The target was a bacterial DUF4304 domain-containing protein.

Target sequence: MNADFEKIFFKELRAILKKNDFLKLNTLNYFYNNSYIQCMFNIQKSKYSKQYYFNLCAKKTSPDISPKEISWGADLILRLENLFPKYSFLIKGINFDENKDKQNYFDFLNLLDTYFLIEIKKLTNIEIFENYIKMQQI

Starting minibinder sequence: GLREELARLKRLIKAAKQEIRAYREQYEKAGSPDDADRAGQGMEAVDNRMQDLKSQAFAVFLELQQ

The predicted pose of the binder on its target:
Amino acid sequence: MNADFEKIFFKELRAILKKNDFLKLNTLNYFYNNSYIQCMFNIQKSKYSKQYYFNLCAKKTSPDISPKEISWGADLILRLENLFPKYSFLIKGINFDENKDKQNYFDFLNLLDTYFLIEIKKLTNIEIFENYIKMQQI
Amino acid sequence: GLREELARLKRLIKAAKQEIRAYREQYEKAGSPDDADRAGQGMEAVDNRMQDLKSQAFAVFLELQQ
Repeated sequence: MNADFEKIFFKELRAILKKNDFLKLNTLNYFYNNSYIQCMFNIQKSKYSKQYYFNLCAKKTSPDISPKEISWGADLILRLENLFPKYSFLIKGINFDENKDKQNYFDFLNLLDTYFLIEIKKLTNIEIFENYIKMQQI
Repeated sequence: GLREELARLKRLIKAAKQEIRAYREQYEKAGSPDDADRAGQGMEAVDNRMQDLKSQAFAVFLELQQ
């Protein structure tokens, strides 16, 4: 039953986000920020299937601005697979309509914990943020 | 060469954006739930293709910077 596995997958995904210092805004949006840049990890479910997409939204901010205001004016918007094209098949393979090898889902979670979130946090460095702004404009 | 490939990818991304806009108009003007769902599924499919094109363009862009 894919529904039970889907629950287990997202329970673990959210635990990984928290372990890596991402703070929960709601069940679909987790963020990591410093005084100048707020970065959001967004979980998006397809309206037409049990396919999921992962979005990265970052914007310049200040220490006095509430994190709840960021969903509405990101300077940088990327799909997760845009940052990690080598792993696009794993990232885009998070779909619970199909009986897929569960190892691929665990490989995604391991990469999220050991690699993706570490690199995503670097978006709160202003020089790195500005480089991705240039890439986005191609 | 890489510059020509990047230019081709940019043109394909622009075309995909135009397709998404067309599907969005169909979605907004749909006269039935079935027509709205077809337009929405079209938007999602084109968006996924556009993201693949963007990933390729980012890789080419980074290679040109080296």

All structures and binding effects described here were predicted by computation, and none was measured in a laboratory.

In the first trial, K17→R/Q41→R in the binder was predicted to strengthen binding. K17, on the first helix, had made no stable contact, whereas R17 hydrogen-bonded to the backbone of target I138. On the second helix, R41 lay against target Y48 as the glutamine had. Binder Y27 lost its hydrogen bond to target K47. The reach of arginine toward I138 may explain the gain, but neither substitution was tested alone. Both were carried forward, and the variant became the incumbent, the design on which the next trial was built.

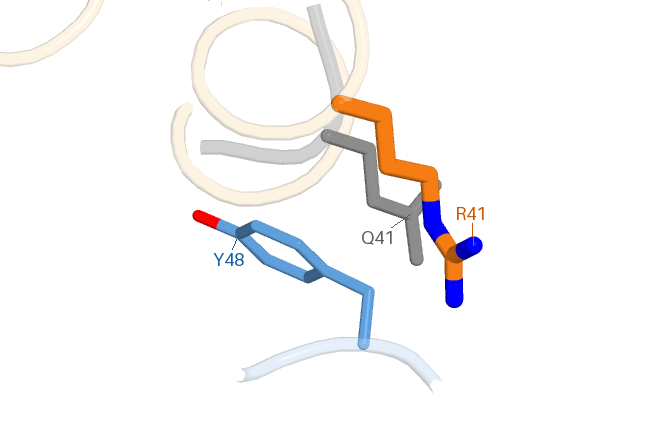
Q41→R beside target Y48, with the old side chain in gray, the new one in orange and the target in blue. In every panel, a dashed line is a polar contact in that particular model; a bond that most other predictions lack is treated as absent in the text.

The L6→I/Q51→P variant was expected to bind far less tightly than the incumbent. Binder L6 had only grazed target I138, while Q51 had rested against target R79 and made a backbone hydrogen bond to target N82. The variant could not be placed reliably on the target and was discarded. Proline lacks the amide hydrogen that a helix needs, so distortion of the second helix was the likelier cause.

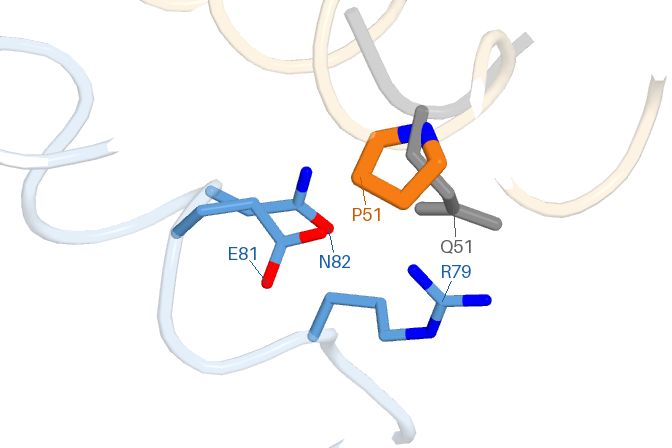
Q51→P, overlaid on the earlier design's pose, with target R79, E81 and N82.

The computed effect of Q51→V/F58→D on binding was strongly negative. Binder F58 had nestled among target L78, N82 and M135, and Q51 had engaged target R79 and N82. No dependable binding mode emerged for the variant, which was dropped. Aspartate would bring a charge to a largely nonpolar patch, and valine is a weaker helix former than glutamine, so either could have contributed.

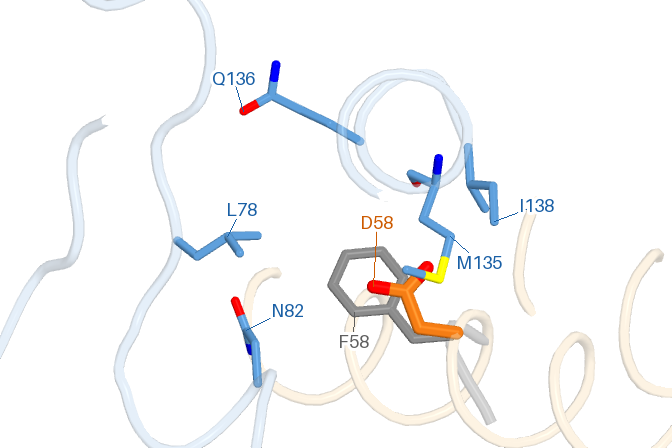
F58→D, overlaid on the earlier design's pose, with target L78, N82, M135, Q136 and I138.

Relative to the incumbent, S55→T/L62→F raised predicted affinity greatly. Binder T55 kept the serine's hydrogen bond to target N82, gave up one to the backbone of target E81, and gained contact with target P85. L62 had only skimmed target N131 and M135, whereas F62 settled against target Y132. Binder A59 also met target P85, and binder Q65 hydrogen-bonded to target N131. The added methyl group and aromatic ring probably covered this nonpolar surface more fully, although the trial did not separate their contributions. Both substitutions entered the incumbent.

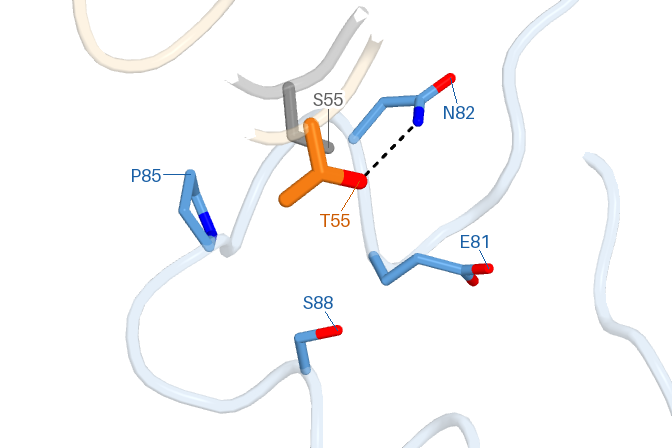
S55→T with target E81, N82, P85 and S88.

F61→M in the binder strengthened modelled binding. The phenylalanine had lain against target N131 and M135, and the methionine instead contacted target M135 and I138. Its neighbors also gained contacts, binder F58 with target I138 and binder F62 with target M135, although binder Q51 lost its backbone hydrogen bond to target N82. A flexible nonpolar chain may have let the two remaining rings fit more closely. M61 was kept.

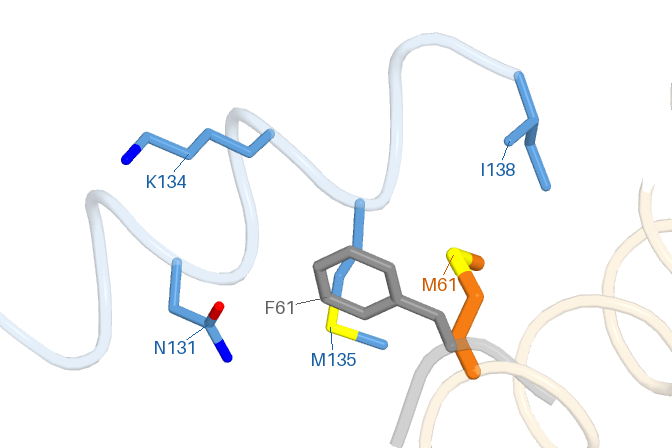
F61→M with target N131, K134, M135 and I138.

The G40→A/A57→P variant was predicted to bind much less tightly than the incumbent. Binder G40 and A57 had made only glancing contact with target Y48 and I138, respectively, yet the variant yielded no trustworthy complex and was set aside. A proline directly before binder F58 plausibly disturbed the helix, though a cost from the added methyl group at position 40 could not be excluded.

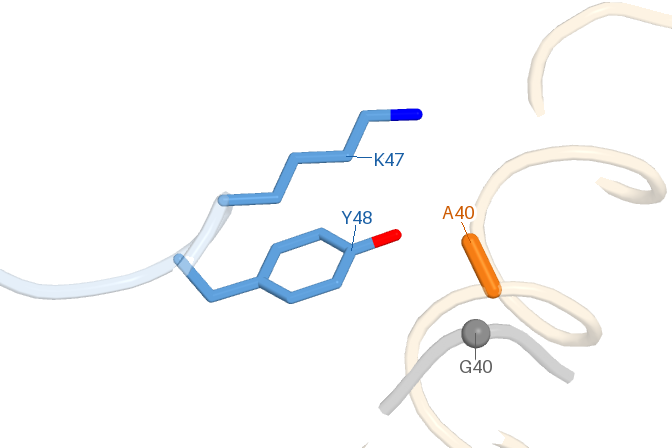
G40→A with target K47 and Y48.

The modelled effect of Q51→E/A57→N was a large loss of binding. Locally, little seemed amiss: E51 stayed against target R79 and added a hydrogen bond to target N82, while N57 brushed target I138 as the alanine had. Farther away, binder I13 and R17 lost their hold on target I138, and binder N48 lost its hydrogen bond to target R79. These losses suggested a shift in how the binder sat, which could not be assigned to either substitution. Neither was retained.

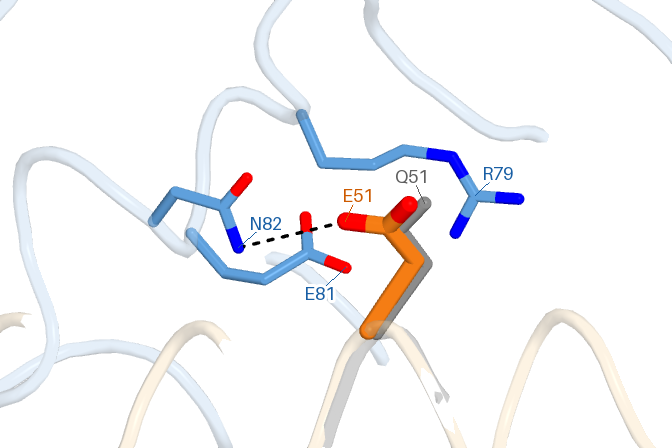
Q51→E with target R79, E81 and N82.

With the incumbent as the baseline, R17→K/K54→M left predicted affinity about level. Returning to lysine at position 17 reduced the hydrogen bond with the backbone of target I138 to a marginal contact. M54 leaned on that same isoleucine, where K54 had only grazed it and target N82, and binder F58 lost contact with it. Gains and losses around I138 may have cancelled. The incumbent was unchanged.

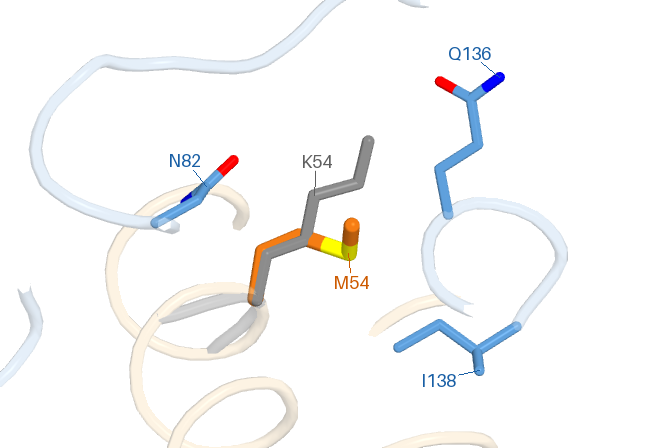
K54→M with target N82, Q136 and I138.

K54→M/F62→L in the binder was computed to weaken binding sharply. M54 again met target I138, but L62 reached only target M135, whereas F62 had spanned target P85, Y132 and M135. Binder F58 gained contact with target Q136, and the hydrogen bond between binder N48 and target R79 disappeared. Reduced coverage by the smaller leucine was a plausible part of the loss, and the pair was rejected.

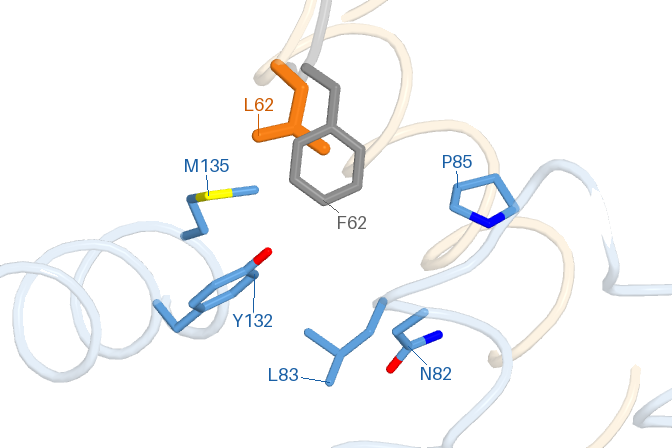
F62→L, made alongside K54→M, with target N82, L83, P85, Y132 and M135.

The T55→F/Q65→M variant was expected to bind far more weakly than the incumbent. Binder T55 had combined a hydrogen bond to target N82 with a fit against target P85, while Q65 lay at the fringe near target N131 and M135. The variant had no reliable placement and was not kept. Phenylalanine at position 55 removed the hydroxyl and was probably too bulky for the site, though the role of M65 remained unknown.

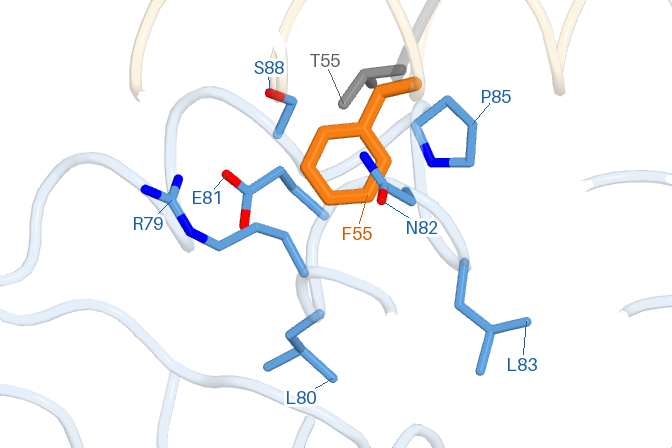
T55→F, overlaid on the earlier design's pose, with target R79, L80, E81, N82, L83, P85 and S88.

The predicted effect of G40→R/E44→K on binding was strongly negative. Binder E44 had hydrogen-bonded to target S46 and Y53 while lying against the tyrosine, and G40 had sat just within reach of target Y48. No credible complex was obtained, and the incumbent stood. Lysine cannot accept hydrogen bonds as a carboxylate does, and both new positive charges would lie near target K47. Lost bonds, repulsion and crowding were therefore all possible causes.

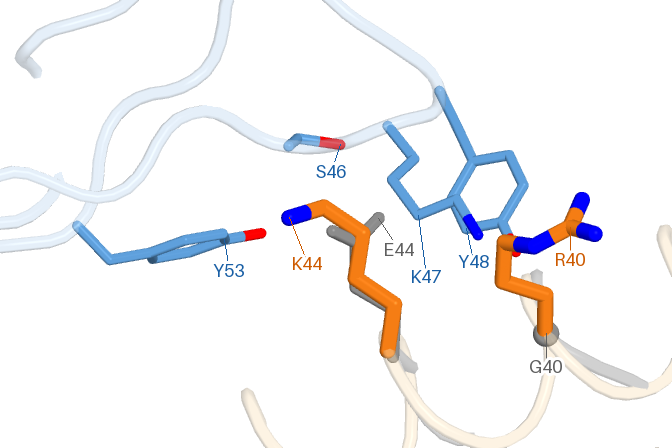
G40→R/E44→K, overlaid on the earlier design's pose, with target S46, K47, Y48 and Y53.

Compared with the incumbent, F62→L alone lowered computed affinity. Leucine again kept contact with target M135 but not with target P85 or Y132, and binder F58 picked up target Q136. This trial isolated position 62 and supported the inference that the broad aromatic ring had contributed to the earlier gain from S55→T/L62→F. The loss was smaller than with K54→M/F62→L, suggesting that M54 carried its own cost in that pairing. F62 stayed.

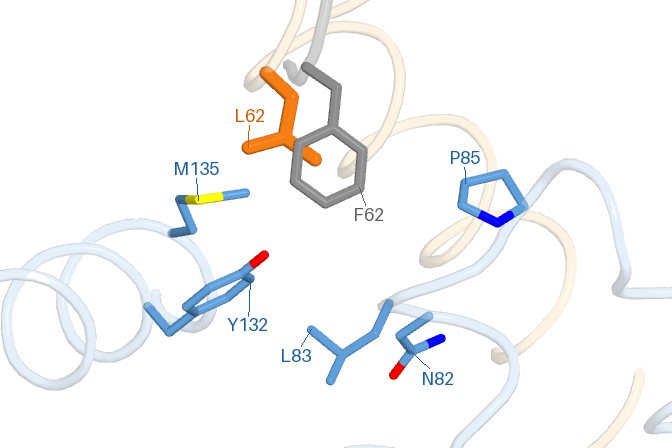
F62→L alone with target N82, L83, P85, Y132 and M135.

R17→Y/F58→A in the binder weakened predicted binding severely. In the incumbent, R17 bonded to the backbone of target I138, and F58 sat among target L78, N82, Y132, M135 and I138. The variant's position on the target was too uncertain to interpret, and it was discarded. Alanine would leave most of the ring's space empty, a likely cause, although replacing the arginine may have added to it.

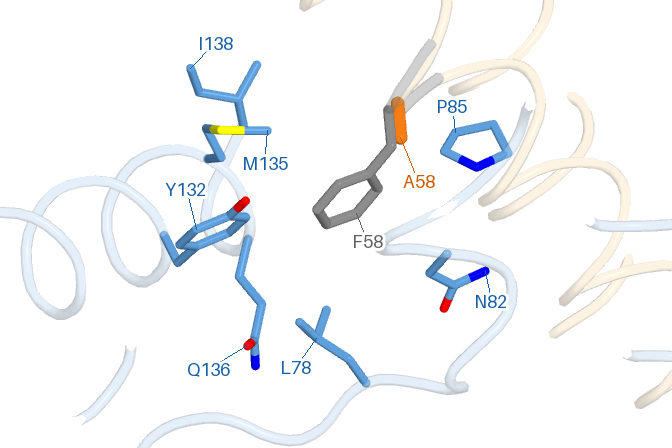
F58→A with target L78, N82, P85, Y132, M135, Q136 and I138.

The E44→S variant was modelled as binding much less tightly than the incumbent. Serine touched target Y48 but reproduced neither the glutamate's hydrogen bonds to target S46 and Y53 nor its packing against Y53. Binder N48 also lost its packing with target Y53 and its hydrogen bond to target R79. Serine was presumably too short to reach the glutamate's partners, and the neighboring polar network appeared to loosen as a result. E44 was retained.

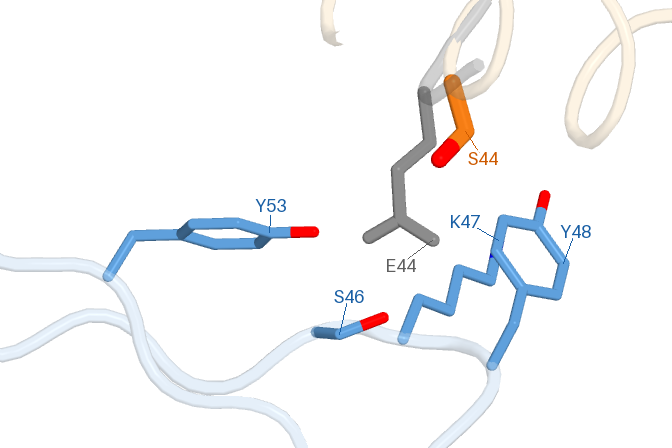
E44→S with target S46, K47, Y48 and Y53.

The computed effect of F58→T on binding was large and negative. Threonine hydrogen-bonded to the backbone of target N82 and lay against target N82 and P85, but it gave up the ring's contacts with target L78, Y132, M135 and I138. Binder Q51 regained its backbone hydrogen bond to target N82, while binder F62 parted from target P85. The new hydrogen bonds apparently could not replace the buried nonpolar surface, consistent with the paired trials that put aspartate or alanine here. F58 remained in place.

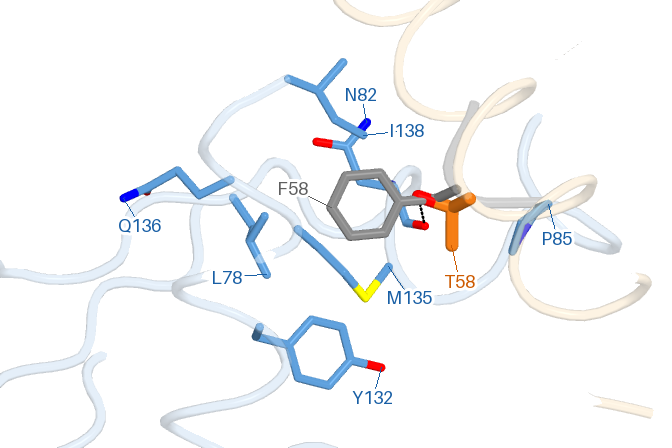
F58→T with target L78, N82, P85, Y132, M135, Q136 and I138.

Against the incumbent, G40→V lowered predicted affinity by a wide margin. Valine made fuller contact with target Y48 than glycine had, but binder E44 no longer lay against target Y53, and binder N48 lost its hydrogen bond to target R79. The branched side chain may have wedged this end of the helix away from its polar partners. Crowding would also fit the paired trials with alanine and arginine at this position. The glycine was kept.

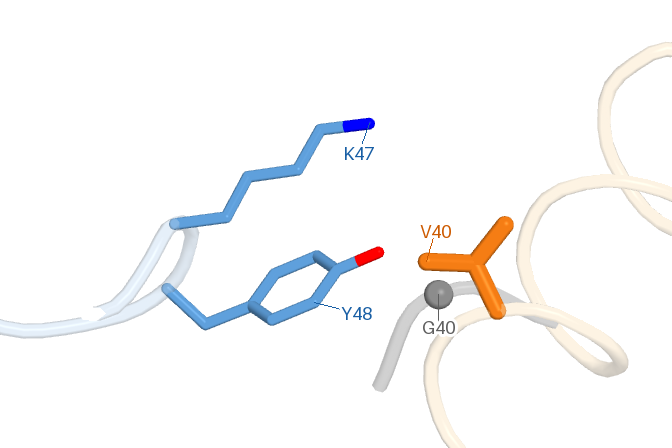
G40→V with target K47 and Y48.

R41→F in the binder left modelled binding essentially as it was. Phenylalanine rested against target Y48, as arginine and the original glutamine had, and binder E44 gained a contact with the same tyrosine. The position seemed to need neither a charge nor a ring in particular, since quite different side chains made the same contact. The substitution was not adopted.

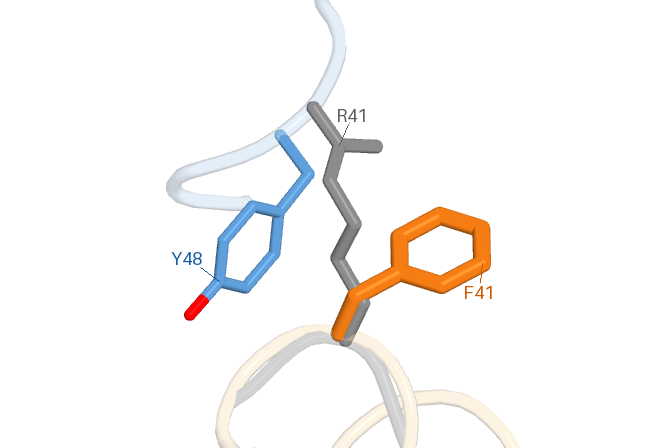
R41→F with target Y48.

The best design overall was the incumbent established in the fifth trial. It carried K17→R/Q41→R/S55→T/F61→M/L62→F, formed a confidently modelled interface, and was predicted to bind far more strongly than the starting design.

Final sequence: GLREELARLKRLIKAARQEIRAYREQYEKAGSPDDADRAGRGMEAVDNRMQDLKTQAFAVMFELQQ

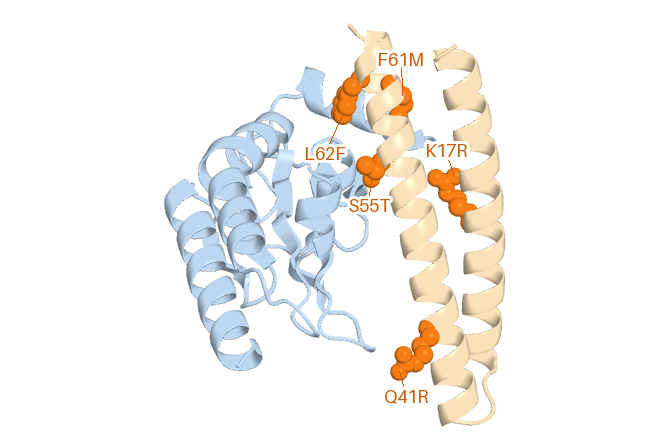
The whole final complex, with the target in pale blue, the binder in pale orange and the side chains that differ from the start as orange spheres.

Taken together, the predictions favored a binder whose second helix served two different target surfaces. On the largely nonpolar surface formed by target L78, P85, Y132, M135 and I138, they favored aromatic rings at binder positions 58 and 62 and a flexible methionine at 61, each supported by a single substitution. A small hydroxyl-bearing residue at binder position 55 appeared to suit target N82 and P85, and arginine at 17 reached the backbone of target I138 from the first helix, although both positions were varied only in pairs.

On the polar surface, the predictions favored a long hydrogen-bond acceptor, glutamate, at binder position 44 facing target S46 and Y53, with glycine at 40 leaving room beside target Y48. Binder N48 bonded to target Y53 and R79, and binder D47 and D52 formed salt bridges with target R79 and K92, respectively. These three were never substituted, but loss of the bond from N48 to R79 repeatedly accompanied large predicted declines. Binder position 41 was tolerant. The changes to avoid were smaller residues at 58 or 62, a short side chain at 44 and bulk at 40. Paired trials also argued against proline in the second helix, a large ring at 55 and a positive charge at 44. A new local contact did not improve predicted binding when the main nonpolar packing or the polar network gave way with it.